# Fitting a nanobody to dipeptidase E

How does a binder cover oily side chains when charged groups sit right beside them? This site on peptidase S51 dipeptidase E from Romboutsia mixes isoleucines and leucines, which tend to shed water, with aspartates and lysines, which hold on to it.

Target sequence: MINLLLSLNNFDENWCYSILKDIIKKDYNVLIVPLSYNDNWLKDENDWNKAFNSEYGTHYKEIVSPFLSYGICENNIKWINQFIDSIDLMKEKIRNSDILFFTGGYPDKMMAKFQKYDLIHELENFNGIMIGTSAGAMVQISEFHITKDSDYERYSYYIGLNIIKDFDVEVHFENKEIQNISILRCIKEKKKPVYSITNNGAVLVIDGKAYTLGDAKKWDVPGHYY

Starting nanobody: QVQLVESGGGLVQAGGSLRLSCAASRRNVRILEMAWFRQAPGKEREFVAKIEQIGGSTTYGDSVKGRFTISRDNAEYLVYLQMDSLKPEDTAVYYCAAEVLDLNTLKVRNFAYWGQGTQVTVSS

Modelled complex:
Amino acid sequence: MINLLLSLNNFDENWCYSILKDIIKKDYNVLIVPLSYNDNWLKDENDWNKAFNSEYGTHYKEIVSPFLSYGICENNIKWINQFIDSIDLMKEKIRNSDILFFTGGYPDKMMAKFQKYDLIHELENFNGIMIGTSAGAMVQISEFHITKDSDYERYSYYIGLNIIKDFDVEVHFENKEIQNISILRCIKEKKKPVYSITNNGAVLVIDGKAYTLGDAKKWDVPGHYY
Amino acid sequence: QVQLVESGGGLVQAGGSLRLSCAASRRNVRILEMAWFRQAPGKEREFVAKIEQIGGSTTYGDSVKGRFTISRDNAEYLVYLQMDSLKPEDTAVYYCAAEVLDLNTLKVRNFAYWGQGTQVTVSS
């Protein structure tokens, strides 16, 4: 499995395109997994279409455009529609995909949807390219932290997919004091490195080895001497 | 598949310099690391240097640190070994090798591809 952890949906920009063009192939099948949203915002099929419909969806072009930049045709980009798809169809869509794309939003809500739709086993056994932005990056980590912000009132740890076990991330990194404190707290409490990922950076994981792309940095465990 | 072609070997006097090149051609793989190894007659193959193609991190064998420099071209898949302050002990066949990601299986193959080698001879 290959994992790509992002802050923004901009993995077709110059700082990563030359690396990823050999990995993201034009004949790949992509599945968009838009399960990171609040139930108050995304209540039914009509709301789903307002967000993701190919003609008028407010998020459609933003999500699809990076894949088009790699030469992937729109016909090869499929979507989980939580209001139409049966659980069996969701699982079949996952099995038939070369790339899974996890949307940004609420990572704890995304994990709750994965459990609700019985997708955990399919996702953890996926053998392809897993790409995620913000929340979609965090859920690829077996235990991730969330820095206090307007959506999350306190620093806490959450359970993600049991895939990445040896590091955590701080997405949307802006070098703010609260983010720096959160990174150092995570390292101290979990004894694992943390990657800070700005809006112009990513972490690429190949066969368990992490690579920083663009503006991303590893924060190591202090006092380790081996 | 990967094909690796070394060049730049030859005869040089001790204290001299040589630059080796390795050109890679590939299909359905991503090259992750390129490395130089060497083998003198009657000896085991010895690690010389490697460079990660993502990020450019380099590693050197103890016997060549400070004298040899591995680098890569901006065109990717072209790797150089700059060999300075050459000694008779550096006489060997130098091999280029590649560690790859197989894009069909998404599995890493650790130094599965090797060139035919290029002879370096350092005279005293």

Every structure and binding change here is a computed prediction, unconfirmed by measurement. Numbering runs sequentially along each chain, without an antibody scheme. All swaps are in the binder, each made on the working design, meaning the best so far.

## Asn110→Asp

What is the binding outcome of Asn110→Asp?

Prediction: No meaningful shift. Neither side chain makes lasting contact with the target from this CDR3 position. The starting nanobody remains the working design.

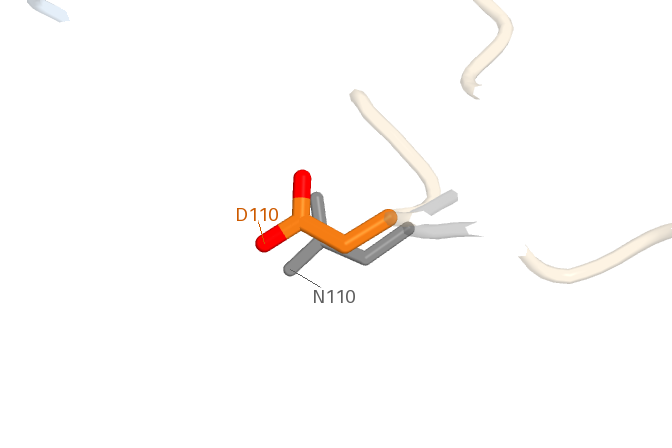
Asn110→Asp, with the old side chain gray and the new one orange; target residues, blue in close-ups, are too distant to appear here. Here and below, any dashes link polar atoms that lie close in one sampled model; only those that persist from model to model count as bonds in the text.

## Arg26→Leu

Is the Arg26→Leu design a tighter or a looser binder than the working design?

Prediction: Looser. Arg26 in CDR1 forms a salt bridge with target Asp22, which leucine cannot do. That may explain the loss, although the new complex cannot be modelled reliably. Arginine stays.

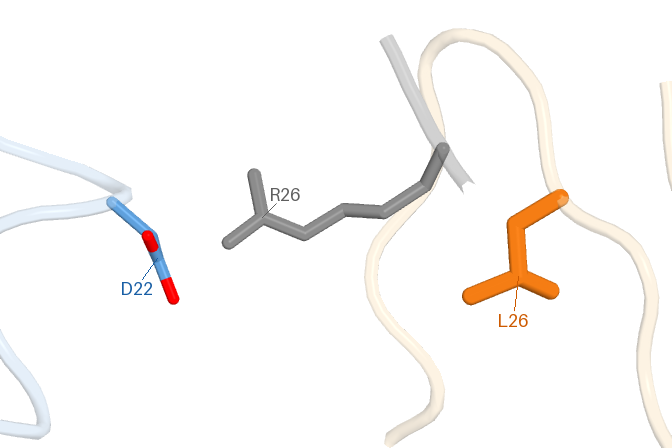
Arg26→Leu beside target Asp22.

## Val108→Lys

Does Val108→Lys retain, exceed or fall short of the working design's binding?

Prediction: It exceeds it and becomes the working design. In CDR3, lysine keeps valine's packing against target Asp207 and adds a backbone hydrogen bond to it. Elsewhere, binder Glu33 and Leu103 gain hydrogen bonds to target Tyr211 and Lys25, respectively, and binder Leu106 meets target Tyr28. The benefit may come from the loop settling differently rather than from charge.

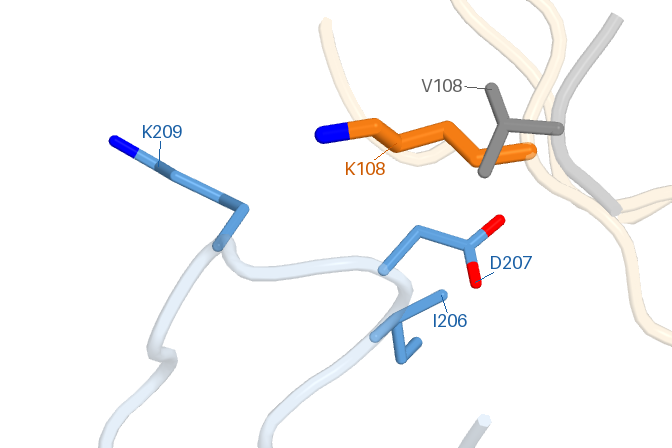
Val108→Lys with target Ile206, Asp207 and Lys209.

## Asn104→Glu + Lys108→Val

Following Asn104→Glu + Lys108→Val, how does the binder compare with the working design?

Prediction: It binds worse, and in a different pose. In CDR3, Asn104 grazes target Lys25, whereas glutamate finds no stable partner. Position 108 leaves target Asp207 for Asp22. Neither swap can be blamed alone, and both are dropped.

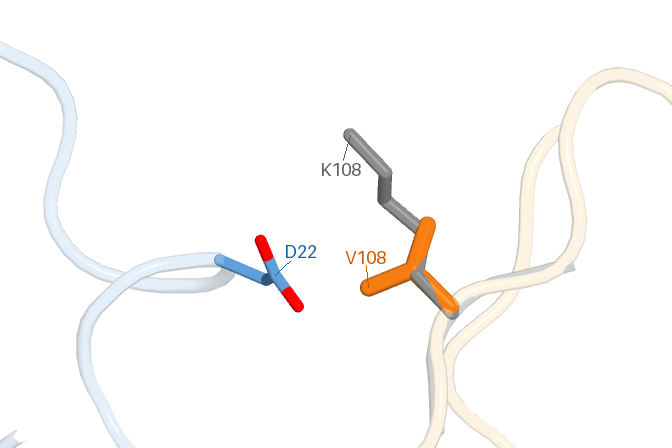
Lys108→Val near target Asp22, with the old binder laid onto the new pose.

## Glu99→Lys

Which direction does binding move with Glu99→Lys?

Prediction: Sharply downward. Glu99 in CDR3 only brushes target Tyr211, and the lysine design has no dependable pose. Repulsion from nearby target Lys209 is one possible cause. Glutamate stays.

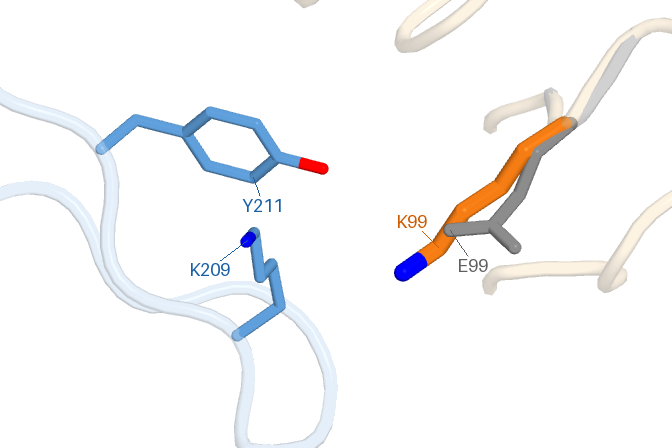
Glu99→Lys laid onto the earlier pose, with target Lys209 and Tyr211.

## Leu101→Glu + Leu103→Thr

Would the nanobody bind better or worse after Leu101→Glu + Leu103→Thr?

Prediction: Much worse. In CDR3, Leu101 rests on target Ile23 and Ile206, while Leu103 lies against target Asp22 and makes a backbone hydrogen bond to Lys25. The new design cannot be placed with confidence. More polar side chains probably suit this oily patch poorly, though the two effects cannot be separated. Both leucines stay.

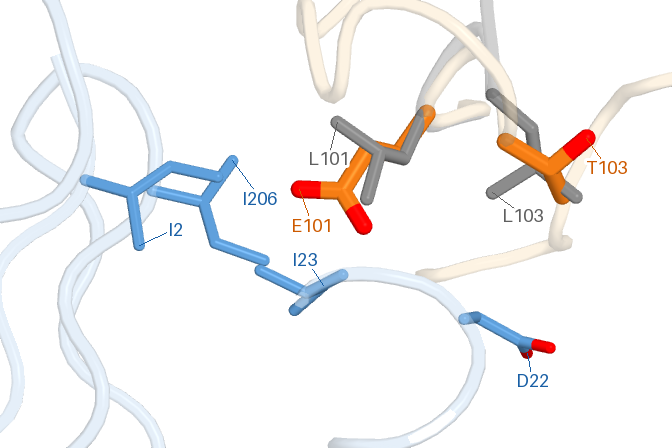
Leu101→Glu + Leu103→Thr laid onto the earlier pose, with target Ile2, Asp22, Ile23 and Ile206.

## Glu99→Asn

What does Glu99→Asn do to binding?

Prediction: A reduction, so glutamate stays. The faint contact with target Tyr211 disappears. Removing the negative charge costs less than reversing it, which fits a longer-range attraction to target Lys209.

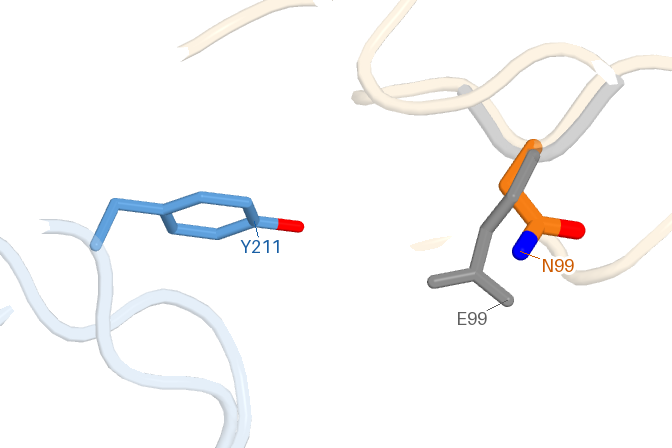
Glu99→Asn near target Tyr211.

## Arg30→Tyr

Does Arg30→Tyr give a tighter or a looser binder than the working design?

Prediction: Tighter, and the swap is carried forward. Arg30 in CDR1 lies against target Ile19 and Asp22, forming a salt bridge with the latter. Tyrosine gives up that bridge and covers Asp22 and Ile23, perhaps because a broad ring suits this helix face.

Binder Leu103 shifts from target Asp22 to Ile23, while binder Thr105 and Leu106 gain backbone hydrogen bonds to target Asn127 and Met1, respectively. Binder Glu33 and Glu52 lose their contacts with target Tyr211.

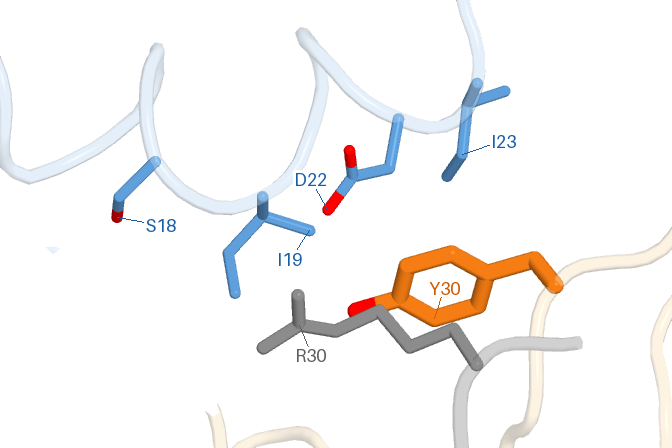
Arg30→Tyr with target Ser18, Ile19, Asp22 and Ile23.

## Leu101→Gln + Leu103→Arg

Does Leu101→Gln + Leu103→Arg retain, exceed or fall short of the working design's binding?

Prediction: It falls far short and is set aside. The two leucines cover target Ile206 and Ile23, respectively, and their replacements yield no reliable pose. Lost hydrophobic packing is again a likely cause.

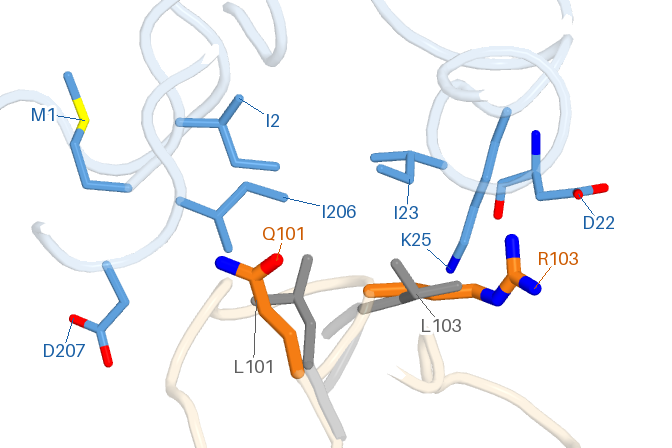
Leu101→Gln + Leu103→Arg laid onto the earlier pose, with target residues including Ile2, Ile23 and Ile206.

## Ile54→Phe + Asn104→Tyr

Following Ile54→Phe + Asn104→Tyr, how does the binder compare with the working design?

Prediction: It binds far worse, and neither swap is kept. Ile54 in CDR2 nestles against target Ile19 and Tyr211, while Asn104 skims target Lys25. The larger rings may crowd the interface, but with two swaps and no trustworthy pose, the cause is uncertain.

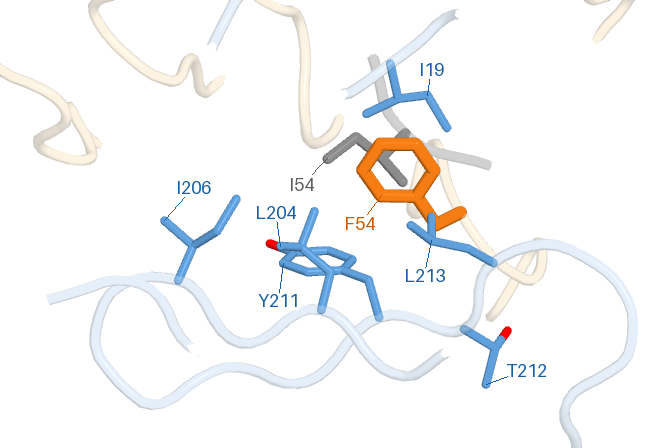
Ile54→Phe with target residues including Ile19, Leu204, Tyr211 and Leu213.

## Asn104→Arg + Lys108→Val

Which direction does binding move with Asn104→Arg + Lys108→Val?

Prediction: Upward, and both swaps enter the working design. Position 104 loses its light touch on target Lys25 and finds no steady partner. Valine keeps both the packing and the backbone hydrogen bond with target Asp207, so that bond does not require lysine. These contacts do not explain the gain, and neither swap can take sole credit.

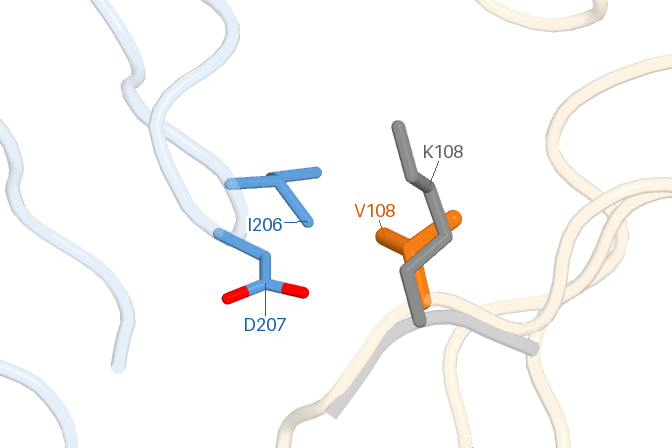
Lys108→Val with target Ile206 and Asp207.

## Tyr30→Thr

Would the nanobody bind better or worse after Tyr30→Thr?

Prediction: Much worse. Threonine trades the ring's packing on target Asp22 and Ile23 for a hydrogen bond to the Asp22 backbone. Binder Leu101 also replaces Leu103 against target Ile23. One hydrogen bond apparently cannot make up for the lost coverage, and tyrosine stays.

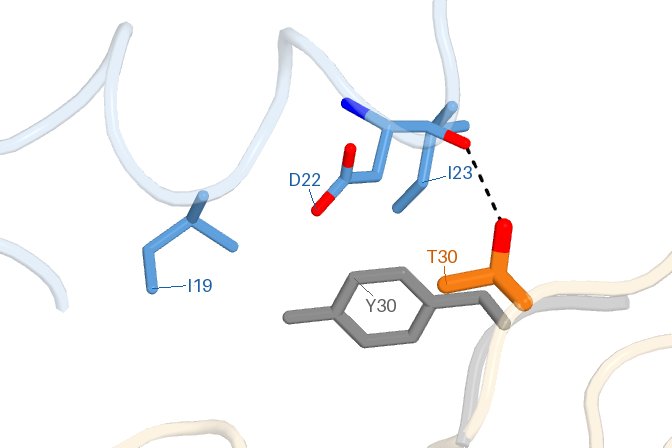
Tyr30→Thr with target Ile19, Asp22 and Ile23.

## Leu32→His

What is the binding outcome of Leu32→His?

Prediction: A large reduction. Leu32 in CDR1 sits against target Ile206, whereas histidine leans on target Tyr211 and hydrogen-bonds to it. The nonpolar contact with Ile206 seems to be worth more. Leucine stays.

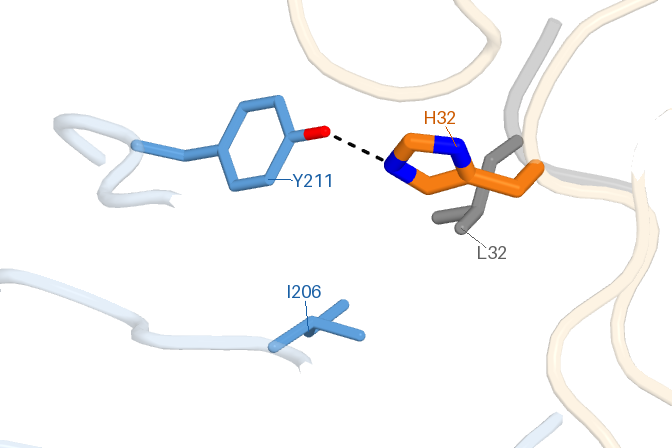
Leu32→His with target Ile206 and Tyr211.

## Ile54→Leu

Is the Ile54→Leu design a tighter or a looser binder than the working design?

Prediction: Far looser, so isoleucine stays. Both isomers touch target Ile19 and Tyr211, so the contacts leave the loss unexplained. Where the side chain branches may matter for a close fit.

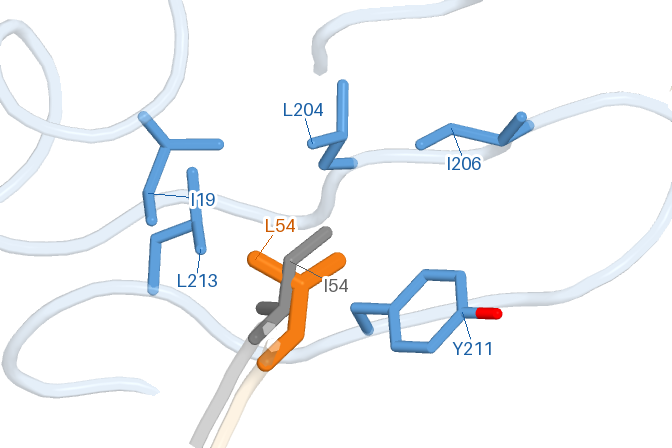
Ile54→Leu with target Ile19, Leu204, Ile206, Tyr211 and Leu213.

## Tyr30→Phe

Does Tyr30→Phe retain, exceed or fall short of the working design's binding?

Prediction: It retains it. Phenylalanine covers target Asp22 and Ile23 as tyrosine does, suggesting that the ring matters and the hydroxyl adds little. The working design keeps tyrosine.

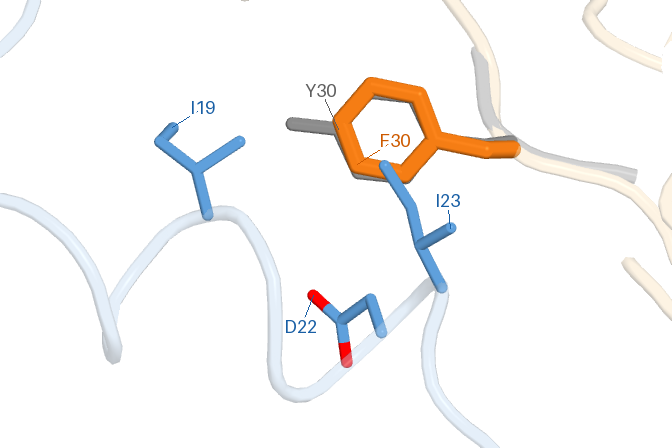
Tyr30→Phe with target Ile19, Asp22 and Ile23.

## Leu103→Arg

Following Leu103→Arg, how does the binder compare with the working design?

Prediction: It binds worse. Arginine leaves target Ile23, rests against Lys25, and hydrogen-bonds to the Asp22 backbone and, through its own backbone, to target Tyr28. Binder Leu101 picks up Ile23, but these contacts apparently do not repay the lost hydrophobic fit. Leucine stays.

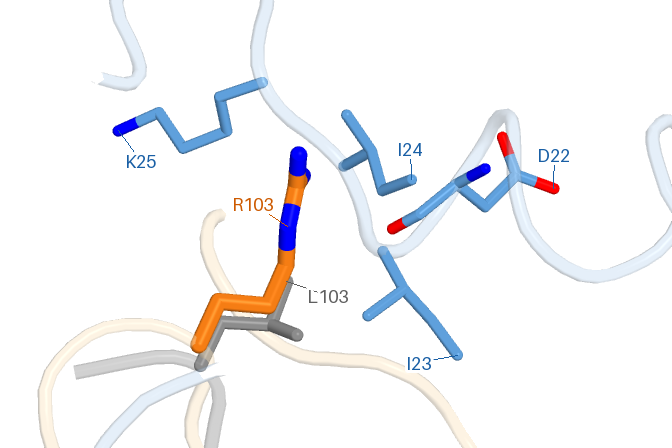
Leu103→Arg with target Asp22, Ile23, Ile24 and Lys25.

## Arg26→Tyr

Which direction does binding move with Arg26→Tyr?

Prediction: It stays about flat, and arginine is kept. Arg26 now only grazes target Asp22, and tyrosine makes no lasting contact. With no salt bridge left to lose, this position may be more tolerant than in the starting nanobody.

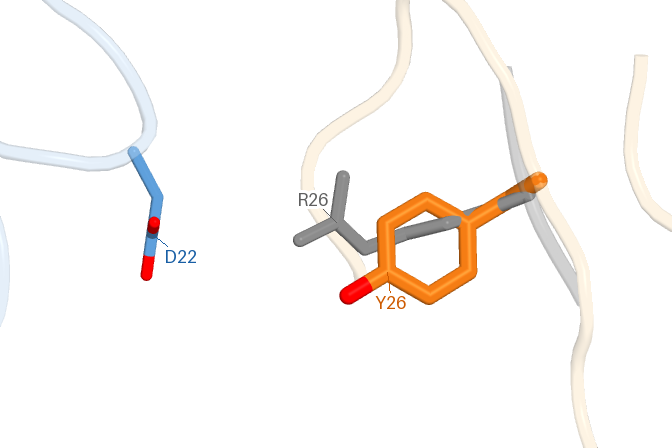
Arg26→Tyr near target Asp22.

## The final design

The best design overall carries Arg30→Tyr + Asn104→Arg, with position 108 back at valine. It is predicted to bind far better than the start, and its interface is modelled with moderate confidence.

Final sequence: QVQLVESGGGLVQAGGSLRLSCAASRRNVYILEMAWFRQAPGKEREFVAKIEQIGGSTTYGDSVKGRFTISRDNAEYLVYLQMDSLKPEDTAVYYCAAEVLDLRTLKVRNFAYWGQGTQVTVSS

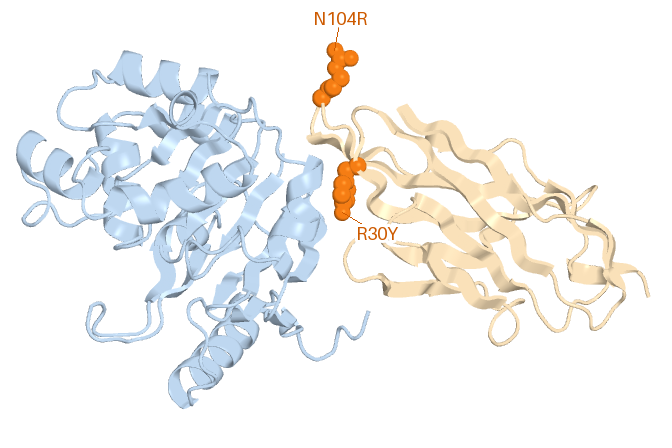
The final complex, with the target pale blue, the binder pale orange and side chains that differ from the start as orange spheres.

## What this target wants

The predictions favor well-fitted nonpolar cover for the target's isoleucines. On the binder, that means tyrosine or phenylalanine at 30 over target Asp22 and Ile23, leucines at 32 and 101 against target Ile206, leucine at 103 against target Ile23, and isoleucine at 54 against target Ile19 and Tyr211.

Around this core, binder Glu33 and Glu52 form modelled salt bridges with target Lys209, although no swap tests them. Binder Thr105, Leu106 and Val108 add backbone hydrogen bonds. Glutamate is favored at 99 despite little direct contact, and Arg104 is supported only together with Val108.

The predictions argue against shrinking position 30, making the core leucines polar or charged, placing lysine at 99, or replacing Ile54 even with leucine. In these designs, new hydrogen bonds do not compensate for giving up a core hydrophobic contact.